# A nanobody against holo-[acyl-carrier-protein] synthase

Our target is holo-[acyl-carrier-protein] synthase from Halarsenatibacteraceae.

Target sequence: MIIGHGVDIVEIARVENILNRFPDRFMSRVFTEEEKKYCRNQVVPAESFSARLAAKEAVYKALSPEIDILYWQEIEVVCFPEQIGIPKLKLRGETENLEKRLGIKNWHLSLSHEREYAAASVIAEGGD

Starting nanobody, numbered sequentially along the chain: QVQLVESGGGSVQAGGSLRLSCAASGQDLFGMIAGWFRQAPGKEREGVAALNTLYGTTYYADSVKGRFTVSLDNAKNTVYLQMNSLKPEDTALYYCAAHQGSLASFLFRERNNYWGQGTQVTVSA

Predicted complex (target, then binder):
Amino acid sequence: MIIGHGVDIVEIARVENILNRFPDRFMSRVFTEEEKKYCRNQVVPAESFSARLAAKEAVYKALSPEIDILYWQEIEVVCFPEQIGIPKLKLRGETENLEKRLGIKNWHLSLSHEREYAAASVIAEGGD
Amino acid sequence: QVQLVESGGGSVQAGGSLRLSCAASGQDLFGMIAGWFRQAPGKEREGVAALNTLYGTTYYADSVKGRFTVSLDNAKNTVYLQMNSLKPEDTALYYCAAHQGSLASFLFRERNNYWGQGTQVTVSA
Repeated sequence: MIIGHGVDIVEIARVENILNRFPDRFMSRVFTEEEKKYCRNQVVPAESFSARLAAKEAVYKALSPEIDILYWQEIEVVCFPEQIGIPKLKLRGETENLEKRLGIKNWHLSLSHEREYAAASVIAEGGD
Repeated sequence: QVQLVESGGGSVQAGGSLRLSCAASGQDLFGMIAGWFRQAPGKEREGVAALNTLYGTTYYADSVKGRFTVSLDNAKNTVYLQMNSLKPEDTALYYCAAHQGSLASFLFRERNNYWGQGTQVTVSA
């Protein structure tokens, strides 16, 4: 059963501008340590940060209207070394509590980026 | 937690200007939706202006577009509402609000916002 879905598109140049103007605030407010570590090691870090930002926004949309607050760091995009290029979602805290209350069993995440934009698509799947 | 304190309200004649300030403490407004609501006597509280502090994008109610401007001073952790060409119908109690979420939730799920106590704006004909 599909419980929710979300999609978000982020302009990479805007994220680059934020990274240049507010690097510490942006990083510490929005991204987990693992996300920062992963994105900083990419050839074009702004693309990876933009994709993660889009993913967090997409999850927020997928949980609407039940979700009230976007806790940025409770929505983590995880990349395992043995599964290069296959991102997964990990939810924590109040966002995880909501996930459980809604009966969500699985998340399906897809990320893409091209020159100007990064995009994320998520599907929240329950039992049955 | 975020604590919000408004200032800058007062009385002005129609056509005049006022600038409201909302100083935030306890938490940085960066990454939040921050903005202003108003409530005239006998009316429902309405969203006036909001700023997505991460992207810098803005929202304005149709009744104030072109006259009001919302802005953020990151160094002072303060959101402003510049109100120009004021009309008697702008008379209301003005509230600062902040929300860590979407603009839609900020505007329509107001209960989850952080709120100031309000500052009165009175516009005489």

Every structure here is computed, and every verdict on binding comes from assessing those models rather than from a measurement.

## The binder's CDR2 and CDR3

We begin with Y55E in CDR2. Taken on its own, this change is predicted to disfavor binding. The binder's Y55 lies against the target's R14 and L53, and with glutamate there, the model cannot place the nanobody reliably. You might expect an acid to suit an arginine, but the tyrosine's broad ring probably matters more, since it can cover both the arginine's stalk and the leucine. We keep the starting design as the current lead.

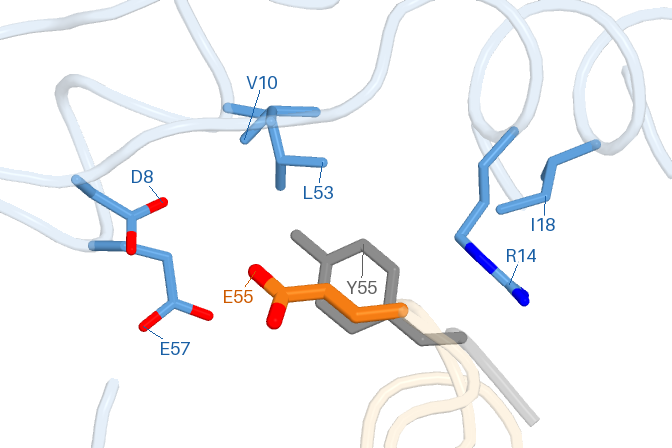
Y55E near the target's R14, I18, L53 and E57, with the old side chain in gray, the new one in orange and target residues in blue. Each close-up shows one of several predicted models, with close polar atoms joined by dashes; only those that persist from model to model count as bonds in the text.

Next is F106K, in CDR3. With this change, the current lead is predicted to be outperformed. Neither side chain holds a steady contact with the target, but the whole pose shifts. The binder's S102 and the backbone of its L103 gain hydrogen bonds to the target's E57, and L103 meets the target's W72. In exchange, the binder's L54 leaves W72, and its Q100 and R109 lose hydrogen bonds to the target's backbone. The benefit seems indirect, perhaps from a reseated loop. We carry K106 forward.

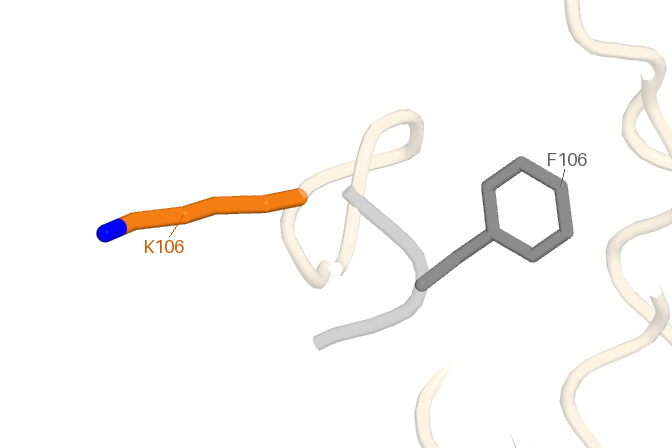
F106K, with the old binder laid onto the new pose and no target residue close enough to draw.

Now we make R109K, further along CDR3, and the predicted outcome is essentially no change. In this pose, neither the arginine nor the lysine engages the target steadily, and both carry a positive charge. Elsewhere, the binder's D28 gains a backbone hydrogen bond to the target's R29, and framework residue N74 touches the target's R25, without apparent benefit. R109 stays.

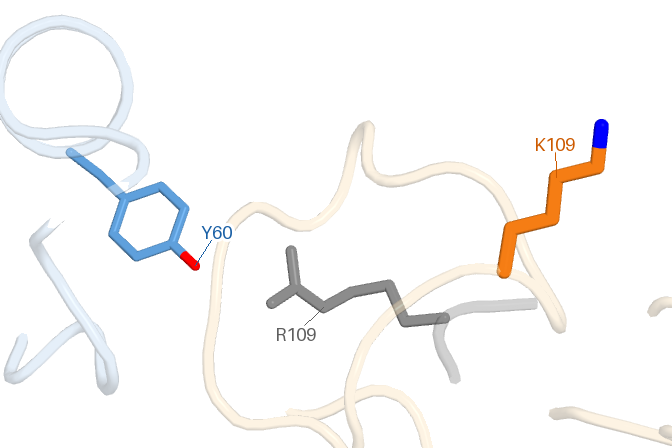
R109K, shown with the target's Y60.

## CDR1 and the target's helical face

Following F30Y, the target is expected to be bound about as well as by the current lead. The binder's F30 sits against the target's F22, R25 and F26. Tyrosine keeps R25 and F26, trades F22 for R29, and preserves a backbone hydrogen bond to R29. The binder also loses the salt bridge from D28 to the target's R29, and the contact from L54 to the target's I18. This pose seems to accommodate the hydroxyl without profiting from it, so we keep F30.

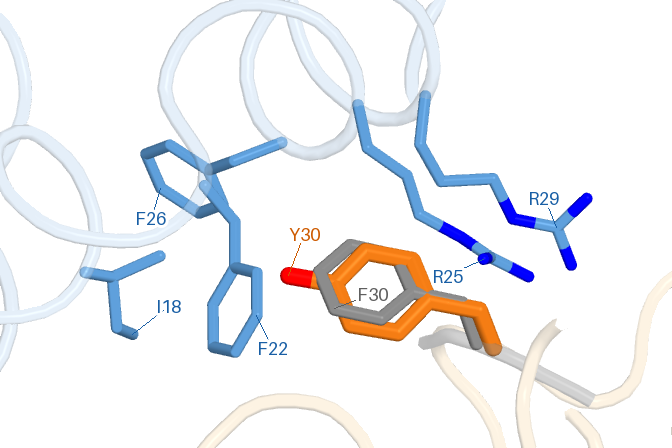
F30Y among the target's I18, F22, R25, F26 and R29.

The next step is G31L, and the computed verdict is strongly stabilizing for binding. The binder's glycine only grazes the target's W72, whereas leucine reaches the target's R29 and V30. The likely explanation is that a hydrophobic side chain now covers surface that glycine left open. That appears to outweigh losing the backbone hydrogen bond between the binder's F30 and the target's R29. L31 joins the current lead.

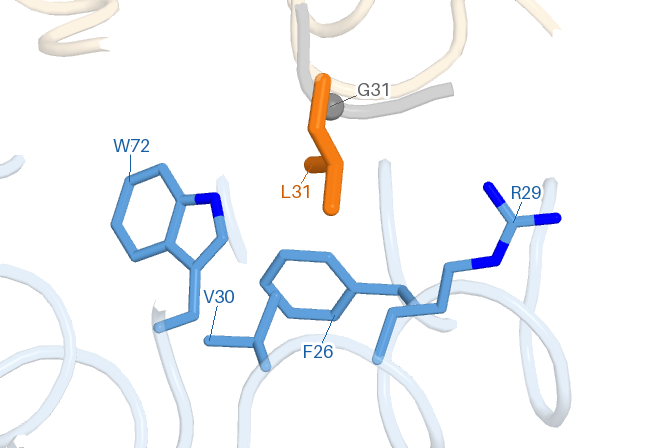
G31L beside the target's F26, R29, V30 and W72.

## CDR3 around the target's E57 and L70

The L103F variant is predicted to bind far less avidly than the current lead. The binder's L103 touches the target's W72 and makes a backbone hydrogen bond to its E57. Phenylalanine keeps both and adds contact with the target's F26, L53 and E57, while the binder's N113 gains a hydrogen bond to the backbone of the target's D68. These contacts do not explain the decline, though the ring may be an awkward fit. Notice that touching more of the target does not guarantee a better design. We keep L103.

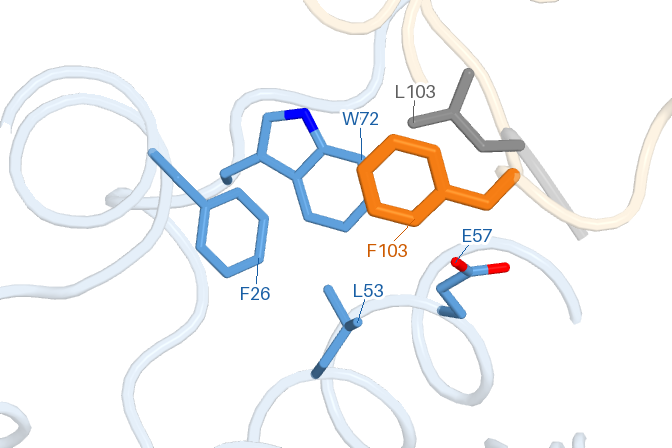
L103F among the target's F26, L53, E57 and W72.

Taken alone, S102A appears in the models to disfavor binding heavily. The binder's serine hydrogen-bonds to the target's E57 and rests against its Y60. Alanine has no hydroxyl and holds neither contact. The pose shifts, and although the binder's N113 finds the target's D68 and I69, its L31, L54 and Y55 lose the target's V30, F26 and I18, respectively. That small hydroxyl plausibly helps position the entire nanobody, and it stays.

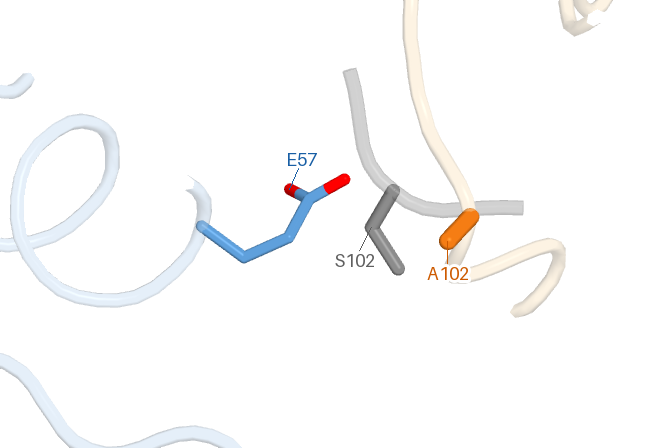
S102A near the target's E57, with the old binder laid onto the new pose.

If we make G101I, the current lead is predicted to remain the better binder by a wide margin. The binder's glycine lightly brushes the target's Y60, L70 and W72, while isoleucine merely skims W72. The pose moves again. New contacts form with the target's Y71 and R29, but the binder's L31, L54 and Y55 part from the target's V30, F26 and R14. The loop may need glycine's small size or its backbone freedom, so G101 remains.

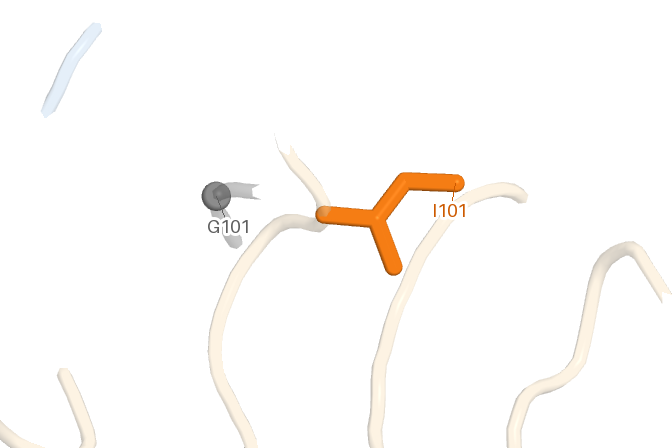
G101I, with the old binder laid onto the new pose and no target residue within drawing range.

We now make Q100N, and the computed outcome is a steep decline. The binder's glutamine lies along the target's I69, and its backbone hydrogen-bonds to the backbone of the target's L70. Asparagine, one methylene shorter, hardly reaches either. The binder also loses F30's contact with the target's R29 and N113's hydrogen bond to the target's D68. Side-chain length seems to support the backbone pairing, and we retain Q100.

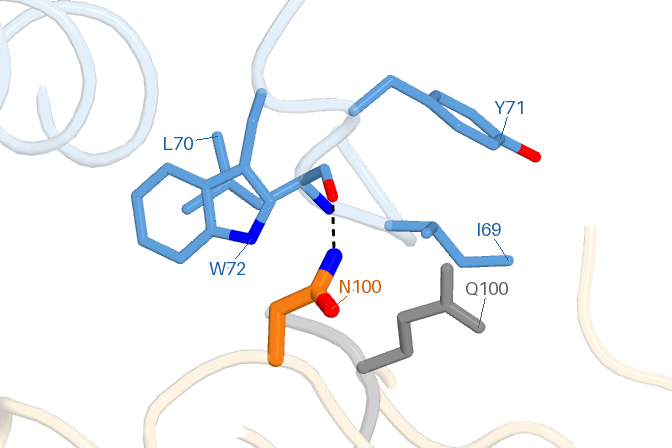
Q100N alongside the target's I69, L70, Y71 and W72.

After H99F, the target is expected to be bound better than by the current lead. The binder's histidine has only a glancing contact with the target's Y60, while phenylalanine settles against the target's D68. An aspartate is not an obvious partner for a nonpolar ring, but the somewhat larger side chain may fit this stretch of target loop more snugly. We carry F99 forward.

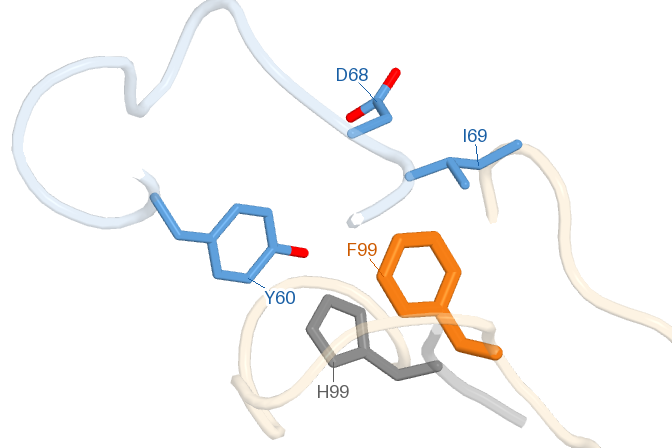
H99F near the target's Y60, D68 and I69.

## CDR1 beside the target's F26 and R29

We return to F30Y, now with L31 and F99 in the binder, and the predicted verdict is strongly destabilizing. Here F30 contacts the target's F22, R25, F26 and R29. Tyrosine stays against F22 and R25, but loses R29 and replaces its packing against F26 with a hydrogen bond to that residue's backbone. The binder's T53 and L54 gain backbone hydrogen bonds to the target's R21, while its L31 loses the target's V30.

Why was the same change neutral earlier? Possibly the hydroxyl now disturbs the neighboring leucine's contact, which did not exist then. The surroundings evidently matter, and we keep F30.

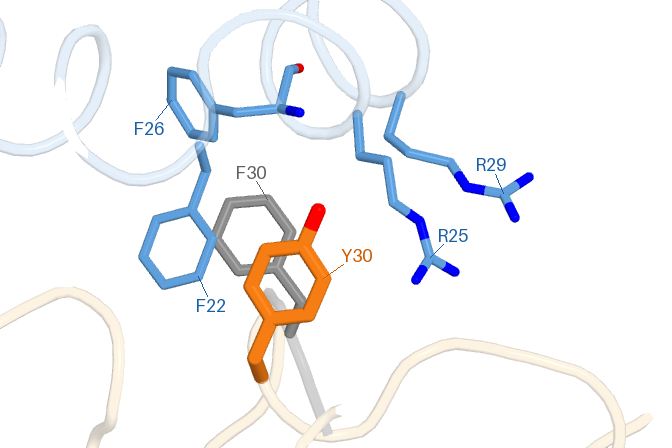
F30Y with the target's F22, R25, F26 and R29.

The L31F variant is likely, by the models, to bind much less avidly than the current lead. The binder's leucine now touches the target's R29, V30 and W72, and phenylalanine exchanges W72 for F26. The binder's L54 loses that same F26, and its F30 swaps packing against the target's R29 for a backbone hydrogen bond. Since leucine beats both glycine and phenylalanine, this spot seems to suit a medium-sized hydrophobic group. L31 stays.

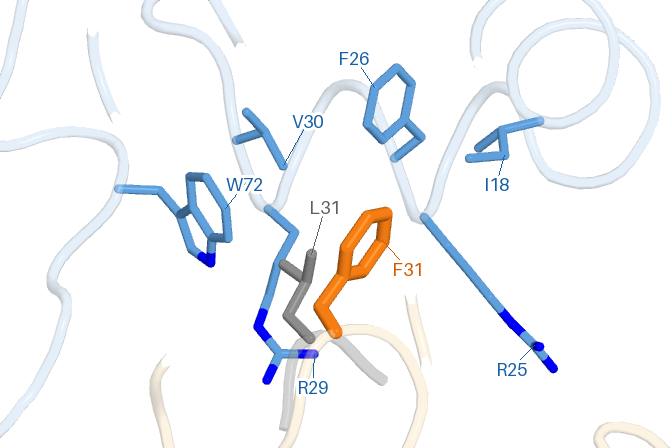
L31F amid the target's I18, R25, F26, R29, V30 and W72.

## CDR3 beside the target's Y60

By itself, G101F is predicted to disfavor binding sharply. The binder's glycine only just meets the target's Y60 and L70, and with phenylalanine the model finds no dependable arrangement of the complex. As with isoleucine, the loop probably cannot take the added bulk or the loss of flexibility. We keep G101.

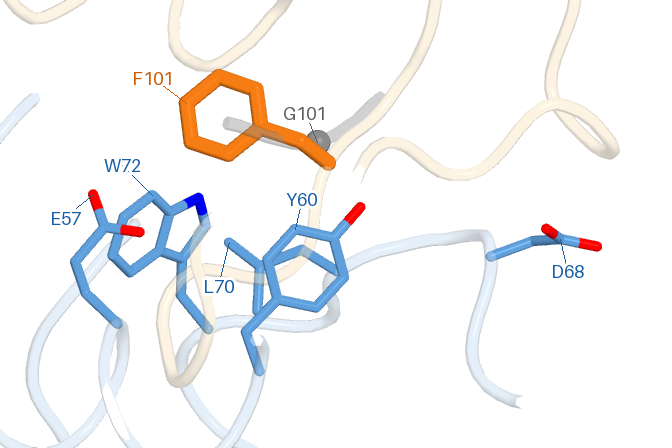
G101F, with the variant laid onto the earlier design's pose near the target's E57, Y60, D68, L70 and W72.

If we restore the original residue with K106F, the current lead is expected to be the far better binder. By now, the binder's K106 lies against the target's Y60 and hydrogen-bonds to S64 and the backbone of I67. Phenylalanine cannot donate those bonds and makes no steady contact. The pose shifts: the binder's L54 and Y55 reach the target's W72 and D8, while its F30 and L31 lose R25, R29 and V30. This supports the idea that a polar residue here helps seat the nanobody. K106 stays.

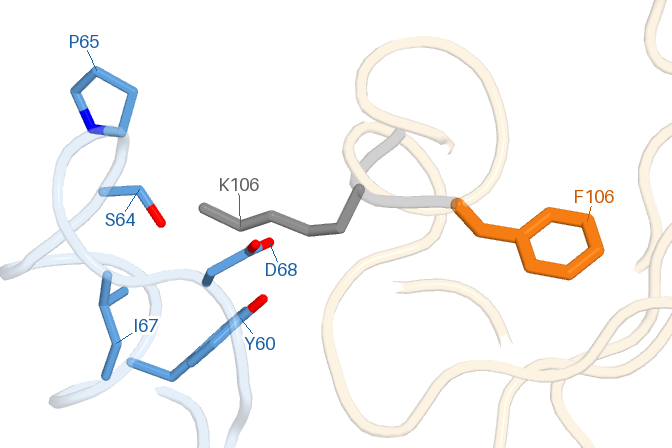
K106F beside the target's Y60, S64, P65, I67 and D68.

We make another change there, K106Q, and predicted binding is about the same. Glutamine gives up contact with the target's Y60 but keeps the hydrogen bonds to S64 and the backbone of I67, and the binder's R109 comes to rest against the target's P65. A long hydrogen-bond donor therefore seems sufficient, even without a charge. The current lead keeps its lysine.

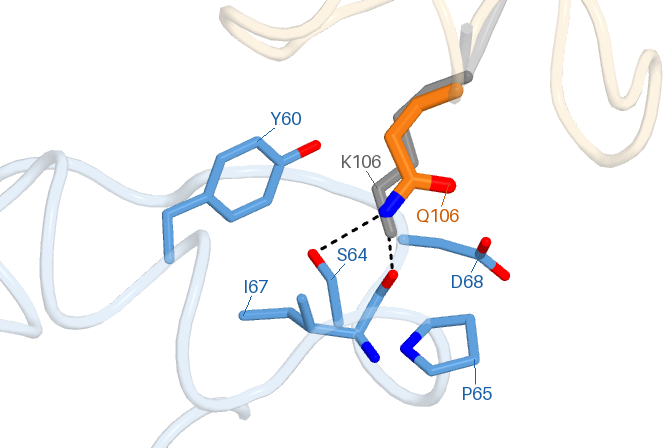
K106Q with the target's Y60, S64, P65, I67 and D68.

## What this target wants from a binder

The best design overall is G31L/H99F/F106K, which has a confidently modelled interface and is predicted to bind far better than the starting nanobody.

Its sequence is: QVQLVESGGGSVQAGGSLRLSCAASGQDLFLMIAGWFRQAPGKEREGVAALNTLYGTTYYADSVKGRFTVSLDNAKNTVYLQMNSLKPEDTALYYCAAFQGSLASKLFRERNNYWGQGTQVTVSA

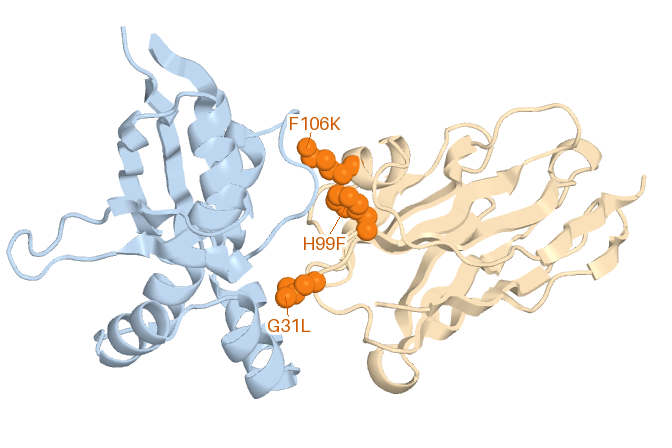
The whole final complex, with the target in pale blue, the binder in pale orange and side chains that differ from the start as orange spheres.

On the target's helical face, the predictions favor well-fitted hydrophobic and aromatic side chains. The binder's F30 covers the target's F22, R25, F26 and R29, and its L31 meets R29, V30 and W72. Its Y55 spans the target's R14 and L53 and hydrogen-bonds to E57. The binder's D28, which forms salt bridges with R25 and R29, and L54, which touches I18 and F26, also take part, though neither was varied.

In CDR3, the predictions favor phenylalanine at 99 against the target's D68, and glutamine at 100 along its I69 and L70. They favor glycine at 101, serine at 102 for the target's E57, and leucine at 103, which ends up against its Y60 and K61. Position 106 suits lysine or glutamine, donating hydrogen bonds to the target's S64 and I67 backbone. The binder's R109 ends up pairing with the target's D68, but lysine was tried only in a pose without that salt bridge.

The predictions argue against glutamate at 55, bulk at 101, shortening Q100 and removing the hydroxyl of S102. They also disfavor phenylalanine at 31, 103 or 106, and tyrosine at 30 once L31 and F99 are in place.